# Designing a minibinder against a Cyclobacteriaceae polyketide cyclase/dehydrase

The target is a polyketide cyclase/dehydrase from Cyclobacteriaceae, possibly one domain of a larger protein. The site combines its N-terminal stretch, nearby loops and a helical region with both hydrophobic and positively charged side chains.

Target sequence: MKTHLSILLIMLKISVVNAQISSKKFNPETNLIEWPEQFNPEKSDFYVHNEIEINAAPEVVWKLLIEASDWNKWYGNIQDIQFENPQQRDLSAGTKVFWKSMGQELNNTVMQFDPNKALAWQFDEANIQGYHAWLIIPTENGCKVITDESQTGRLARLQKVFLPNKLKKQHDEWLVKLKEHAENPVSLSMSLQIPNNNHLTKTVE

The starting binder has 72 residues and meets the site with two helices: SRRERREERRRMLRLARKMYKFLRKELKKLEENGGDPDLITEARQLLYIFKEFIEEEEEEEEEEEEEEEEEE

All complexes here are computed models, and the binding outcomes are predictions drawn from them, not measurements. Each variant changes binder residues in the current lead, initially the starting design, and is compared with that lead.

## The hydrophobic face of the binder

Is predicted binding better after changing Leu46 to Gln?

Result: No, it is far worse. Leu46, in helix 2, rests against the target's Leu8, and with Gln the binder has no reliable placement. A long polar side chain may fit this hydrophobic spot poorly.

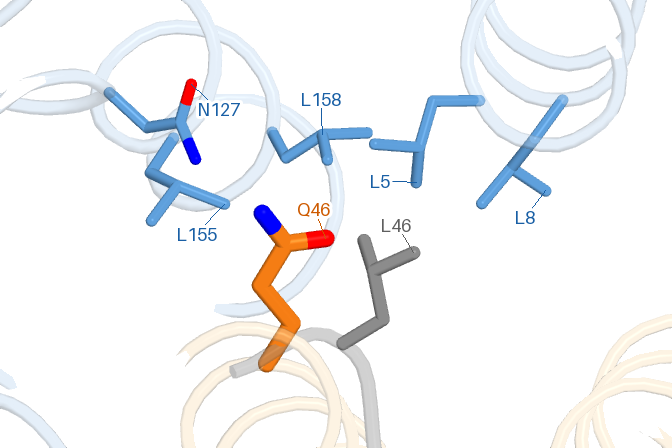
Leu46 to Gln, overlaid on the earlier pose near target Leu8, Leu155 and Leu158, with the old side chain gray, the new one orange and target residues blue. The close-ups each come from a single predicted structure, whose polar contacts are dashed; some don't hold up in repeat predictions, and the text doesn't count them.

Do Met12 to Ile, Leu39 to Met and Phe50 to Arg enhance predicted binding?

Result: No, they reduce it sharply. Met12 in helix 1 and Phe50 in helix 2 both lie against the target's Phe162, while Leu39 has no steady partner. The variant's placement is uncertain. Replacing a ring with a charge at 50 is a plausible cause, though not an isolated one.

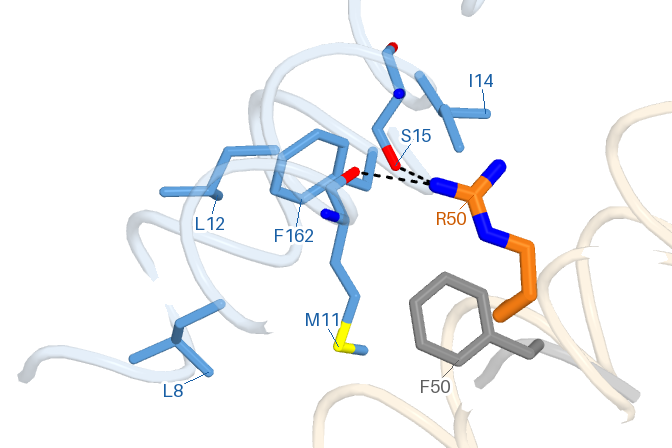
Phe50 to Arg, with target Leu8, Met11 and Phe162.

Might a variant with Glu8 to Asp and Leu46 to Lys be expected to bind more poorly?

Result: Yes, far poorer binding is expected. Glu8, in helix 1, makes no lasting contact, so suspicion falls on Lys46, a long, charged replacement for the residue touching target Leu8. No dependable pose emerges to confirm this.

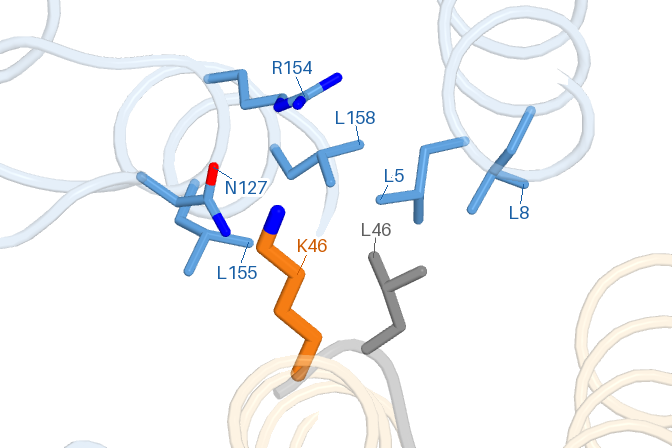
Leu46 to Lys, overlaid on the earlier pose near target Leu8, Arg154 and Leu158.

## Around the target's Lys166 and Phe162

Does Glu52 to Arg cost us any predicted binding?

Result: Yes, a great deal is lost. Glu52, in helix 2, touches the target's Leu163 and forms a salt bridge with its Lys166. Arg probably turns that attraction into repulsion, and the model no longer settles on a pose.

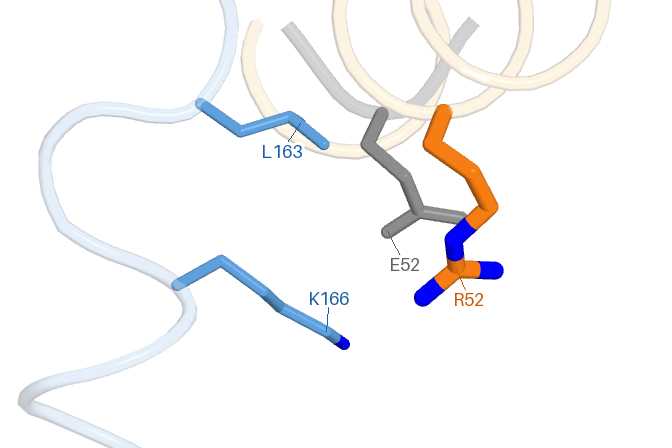
Glu52 to Arg, with target Leu163 and Lys166.

Is the Met12 to Arg variant predicted to bind worse than the current lead?

Result: No, it is better, and it becomes the lead. Both side chains contact the target's Phe162. Arg can lay its carbon chain or charged tip against an aromatic ring, which might help, but the unchanged contact does not itself explain the gain.

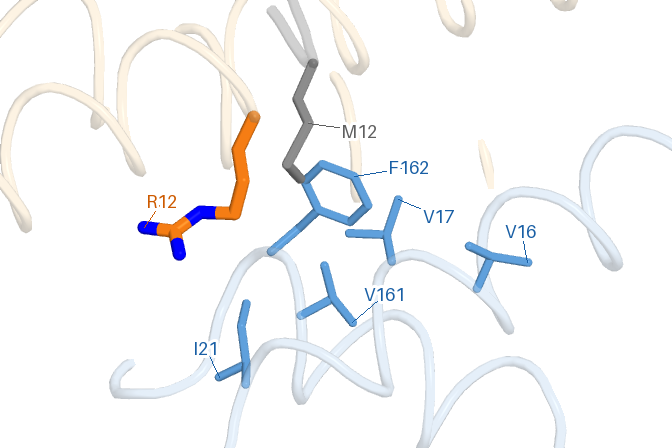
Met12 to Arg, with target Ile21, Val161 and Phe162.

## Where the two helices meet the site

Quick check on Glu42 to Gln, Phe50 to Met and Glu56 to Asp: predicted gain, loss or wash?

Result: A large loss. In the current lead, Glu42 of helix 2 touches the target's Ile7 and Met11 and pairs with its Arg154. Gln removes that charge, Met removes the ring against target Phe162, and Asp shortens the reach to target Lys166. Any of these could contribute to the uncertain placement.

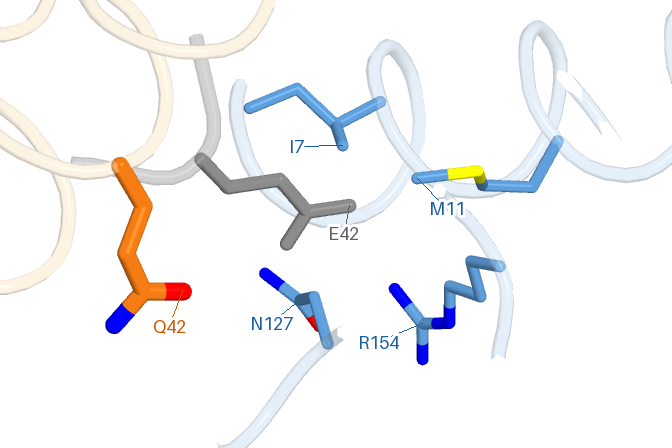
Glu42 to Gln, overlaid on the earlier pose near target Ile7, Met11 and Arg154.

Is predicted binding better after Glu8 to Asp, Leu30 to Tyr and Glu42 to Gly?

Result: No, it is much worse. Position 8 has no steady partner, but Tyr adds bulk where Leu30 of helix 1 meets the target's Thr3. Gly cannot pair with target Arg154 and tends to loosen helices. With no trustworthy pose, these effects cannot be separated.

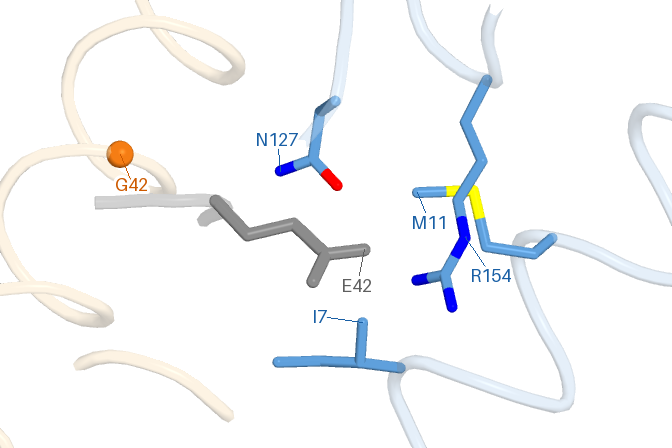
Glu42 to Gly, overlaid on the earlier pose near target Ile7, Met11 and Arg154.

Do Arg12 to Met, Leu39 to Val and Phe50 to Val enhance modelled binding?

Result: No, they greatly reduce it. Met12 undoes the earlier gain, and the valines shorten side chains that touch the target's His4 and Phe162, respectively. The variant docks unreliably, perhaps because too little covers Phe162.

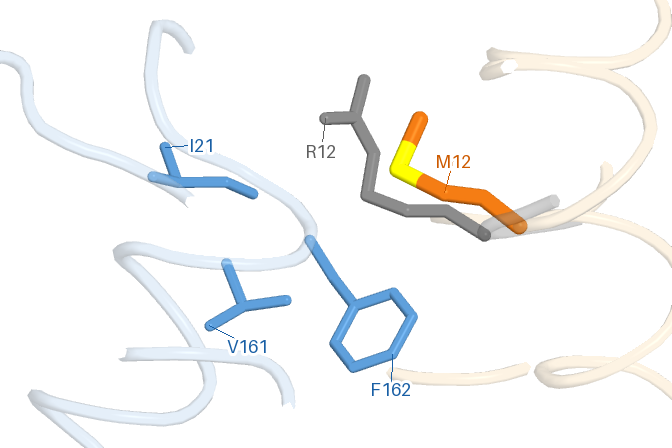
Arg12 to Met, overlaid on the earlier pose near target Ile21, Val161 and Phe162.

Might Leu15 to Met, Phe22 to Gln and Ile49 to Trp be expected to weaken binding?

Result: Yes, severely. In helix 1, Leu15 only grazes the target's Phe162, while Phe22 rests on its Ser6 and Ile10. In helix 2, Ile49 nestles among target Leu155, Leu158, Phe162 and Leu163. Trp may overcrowd that cluster and Gln gives up a ring, but the pose is too uncertain to apportion blame.

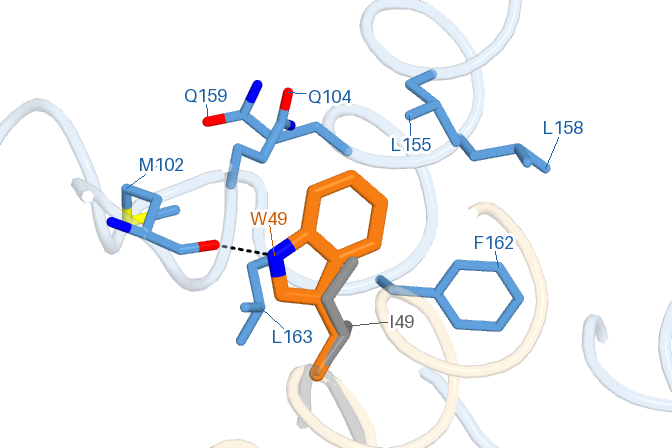
Ile49 to Trp, with target Leu155, Leu158, Phe162 and Leu163.

## Along helix 2

Do Ile49 to Lys, Phe53 to Ser and Glu56 to Lys cost any predicted binding?

Result: Yes, the loss is large. Lys49 brings charge to the hydrophobic cluster, Ser53 removes a ring from the target's Phe162, and Lys56 replaces an acid paired with its Lys166. All three seem unfavorable, and no clear binding mode remains.

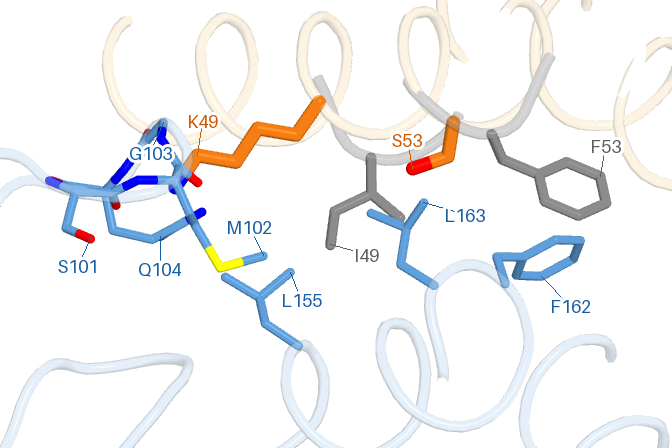
Ile49 to Lys and Phe53 to Ser, overlaid on the earlier pose near target Leu155, Phe162 and Leu163.

Is a variant with Ala16 to Thr and Glu52 to Lys predicted to bind worse than the current lead?

Result: Yes, far worse. Ala16, in helix 1, merely brushes the target's Phe162, whereas Glu52 pairs with its Lys166. The placement becomes doubtful, as it does with Arg52, making charge reversal the likelier cause.

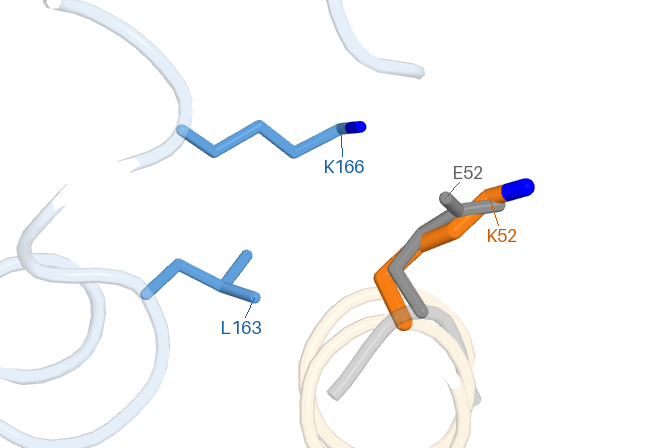
Glu52 to Lys, with target Leu163 and Lys166.

Arg12 to Tyr, Glu42 to Asp and Ile49 to Val: predicted gain, loss or wash?

Result: A heavy loss. Tyr replaces the helpful Arg beside the target's Phe162, Asp keeps its charge but may fall short of target Arg154, and Val trims a carbon from the hydrophobic cluster. The model offers no firm pose, and no single change can be blamed.

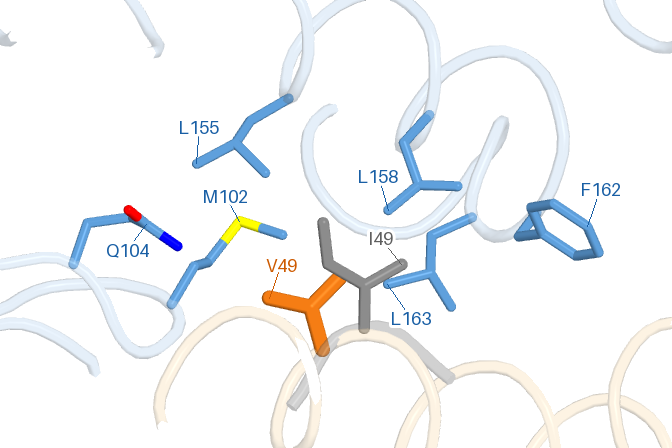
Ile49 to Val, overlaid on the earlier pose near target Leu155, Leu158, Phe162 and Leu163.

Is predicted binding better after Leu46 to Asn and Ile49 to Val?

Result: Yes, far better, and both changes enter the lead. By now Leu46 only skims the target's Met11, Leu155 and Leu158, whereas Asn46 sits against Leu158. Val49 keeps target Leu158 and Leu163, exchanging Leu155 and Phe162 for Gln159.

The compact pair may let helix 2 seat more closely, though neither change earns the credit alone. Polarity at 46 is evidently acceptable here, so the trouble with Gln and Lys may lie in their length or their different neighbors.

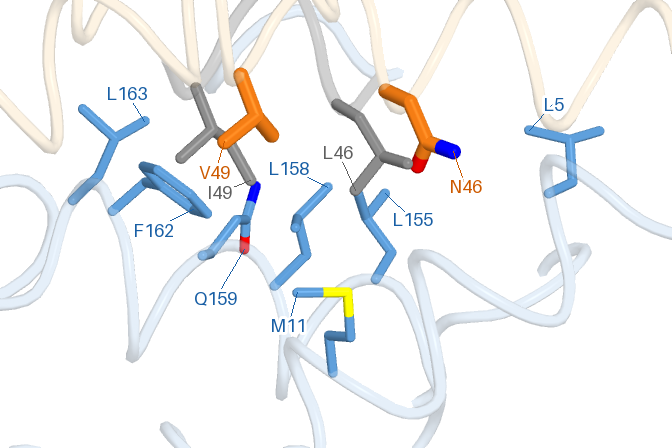
Leu46 to Asn and Ile49 to Val, with target Leu155, Leu158, Gln159 and Leu163.

## The polar contacts

Do Gln45 to Ser and Glu56 to Asp enhance predicted binding?

Result: No, it is about the same, so the lead stays. Ser45, in helix 2, keeps the hydrogen bonds to the target's Gln104 and Asn127 and the contact with Leu155, losing only a bond to the Ala126 backbone. Asp56 still pairs with target Lys166. Preserving most of these partners probably explains the tolerance.

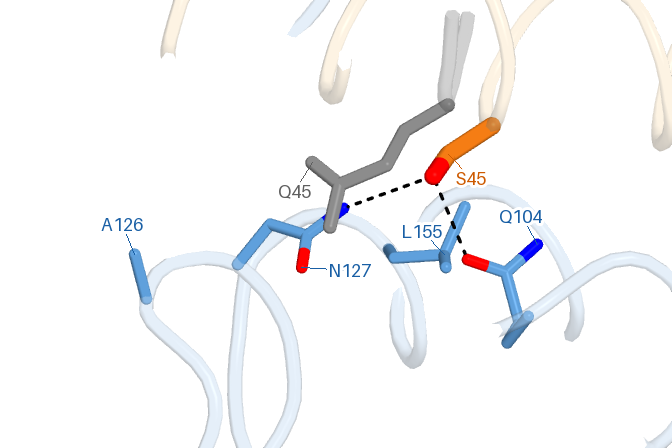
Gln45 to Ser, with target Gln104, Ala126, Asn127 and Leu155.

Might Phe22 to Leu and Glu42 to Lys be expected to weaken binding?

Result: Yes, far weaker binding is expected. Leu removes the ring now resting on the target's His4, and Lys puts a positive charge where Glu42 pairs with its Arg154. Repulsion is a reasonable guess, although the variant's position is unresolved.

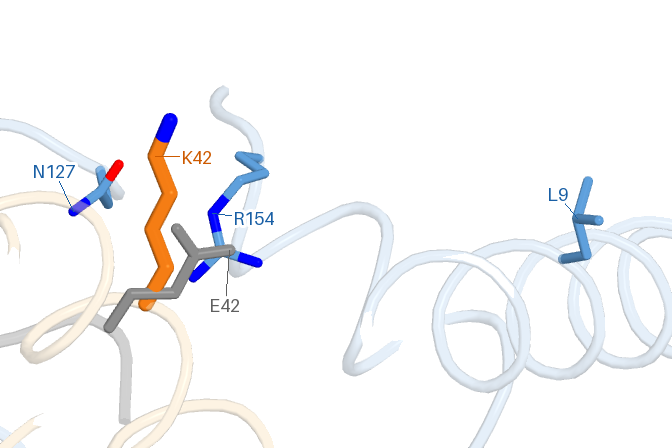
Glu42 to Lys, with target Leu9, Asn127 and Arg154.

## The rim of the hydrophobic patch

Do Leu47 to Val, Phe53 to Tyr and Glu57 to Leu cost any predicted binding?

Result: No, binding gains, and all three changes join the lead. Positions 47 and 57 of helix 2 have no steady target contact before or after, and Tyr53 touches target Phe162 as Phe did.

The whole binder shifts, however. Glu42 now presses against the target's Arg154, Asn46 hydrogen-bonds to that same residue, and Tyr48 bonds to the target's Met102 backbone. In exchange, Asn46, Val49 and Glu56 let go of target Leu158, Leu163 and Lys166, respectively. The new bonds may outweigh these losses, but which change drives the shift is unknown.

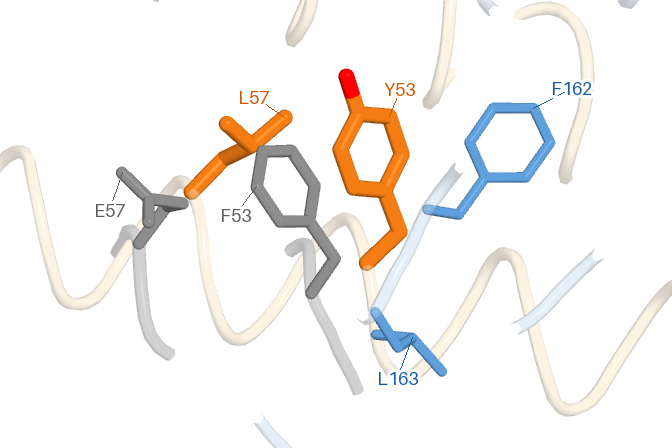
Phe53 to Tyr and Glu57 to Leu, with target Phe162 and Leu163.

Is a variant with Leu15 to Phe and Glu62 to Ala predicted to bind worse than the current lead?

Result: No, they are comparable, and the lead is kept. Leu15 has no steady contact in this pose, and Phe only grazes the target's Ile14 and Phe162, probably too lightly to matter. Position 62, in helix 2, has no lasting partner either way.

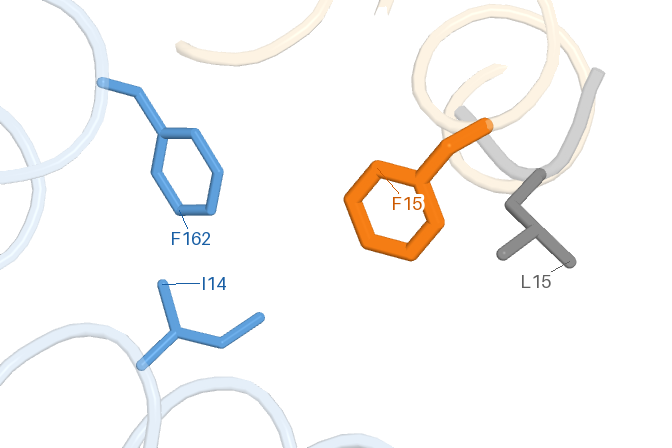
Leu15 to Phe, with target Ile14 and Phe162.

Tyr48 to Ile, Val49 to Met and Tyr53 to Phe: predicted gain, loss or wash?

Result: A large loss. Tyr48 lies on the target's Met102 and Gly103, and Ile has no hydroxyl to bond with the backbone there. Met lengthens the side chain against target Leu158 and Phe162, while Phe53 restores a residue that earlier leads carry. The first two seem likelier causes, but no convincing pose is found.

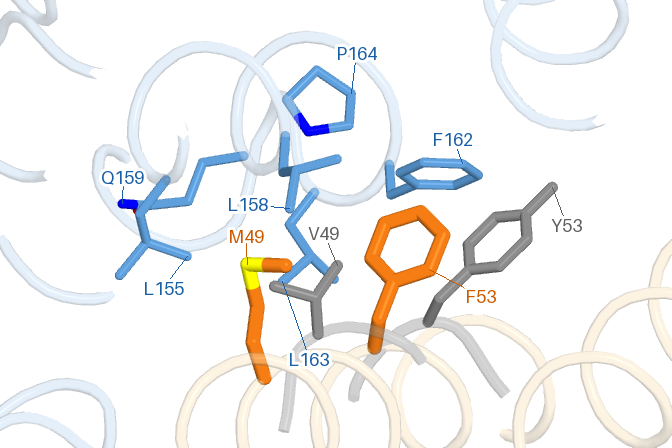
Val49 to Met and Tyr53 to Phe, overlaid on the earlier pose near target Leu158, Phe162 and Leu163.

## What the target asks of a binder

The best design carries Arg12, Asn46, Val47, Val49, Tyr53 and Leu57. It is predicted to bind far better than the start, with a confidently modelled interface.

Its sequence: SRRERREERRRRLRLARKMYKFLRKELKKLEENGGDPDLITEARQNVYVFKEYIEELEEEEEEEEEEEEEEE

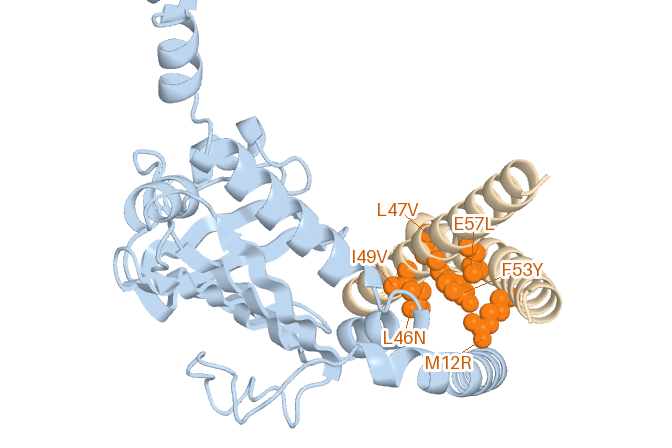
The final complex, with the target pale blue, the binder pale orange and side chains that differ from the start shown as orange spheres.

Helix 2 carries the interface. The predictions favor a hydrophobic center, with compact Val49 against the target's Leu158 and Phe162, and aromatic rings at binder positions 50 and 53 against Phe162. Glutamates flank this center, Glu42 pairing with target Arg154 and Glu52 with target Lys166.

The models also favor Asn46, alongside Val49, bonding to target Arg154, and Tyr48 at the target's Met102 backbone. Position 45 suits a polar side chain, Gln or Ser, that reaches target Gln104 and Asn127. In helix 1, Arg12 is preferred to Met, although it is not among the final steady contacts.

The predictions argue most directly against a positive charge at binder position 52, and against Gln at 46 in the starting design. They also discourage Lys at 46, replacing Glu42, removing the rings at 48, 50 or 53, and bulky or charged residues at 49, although these warnings all come from variants with several changes.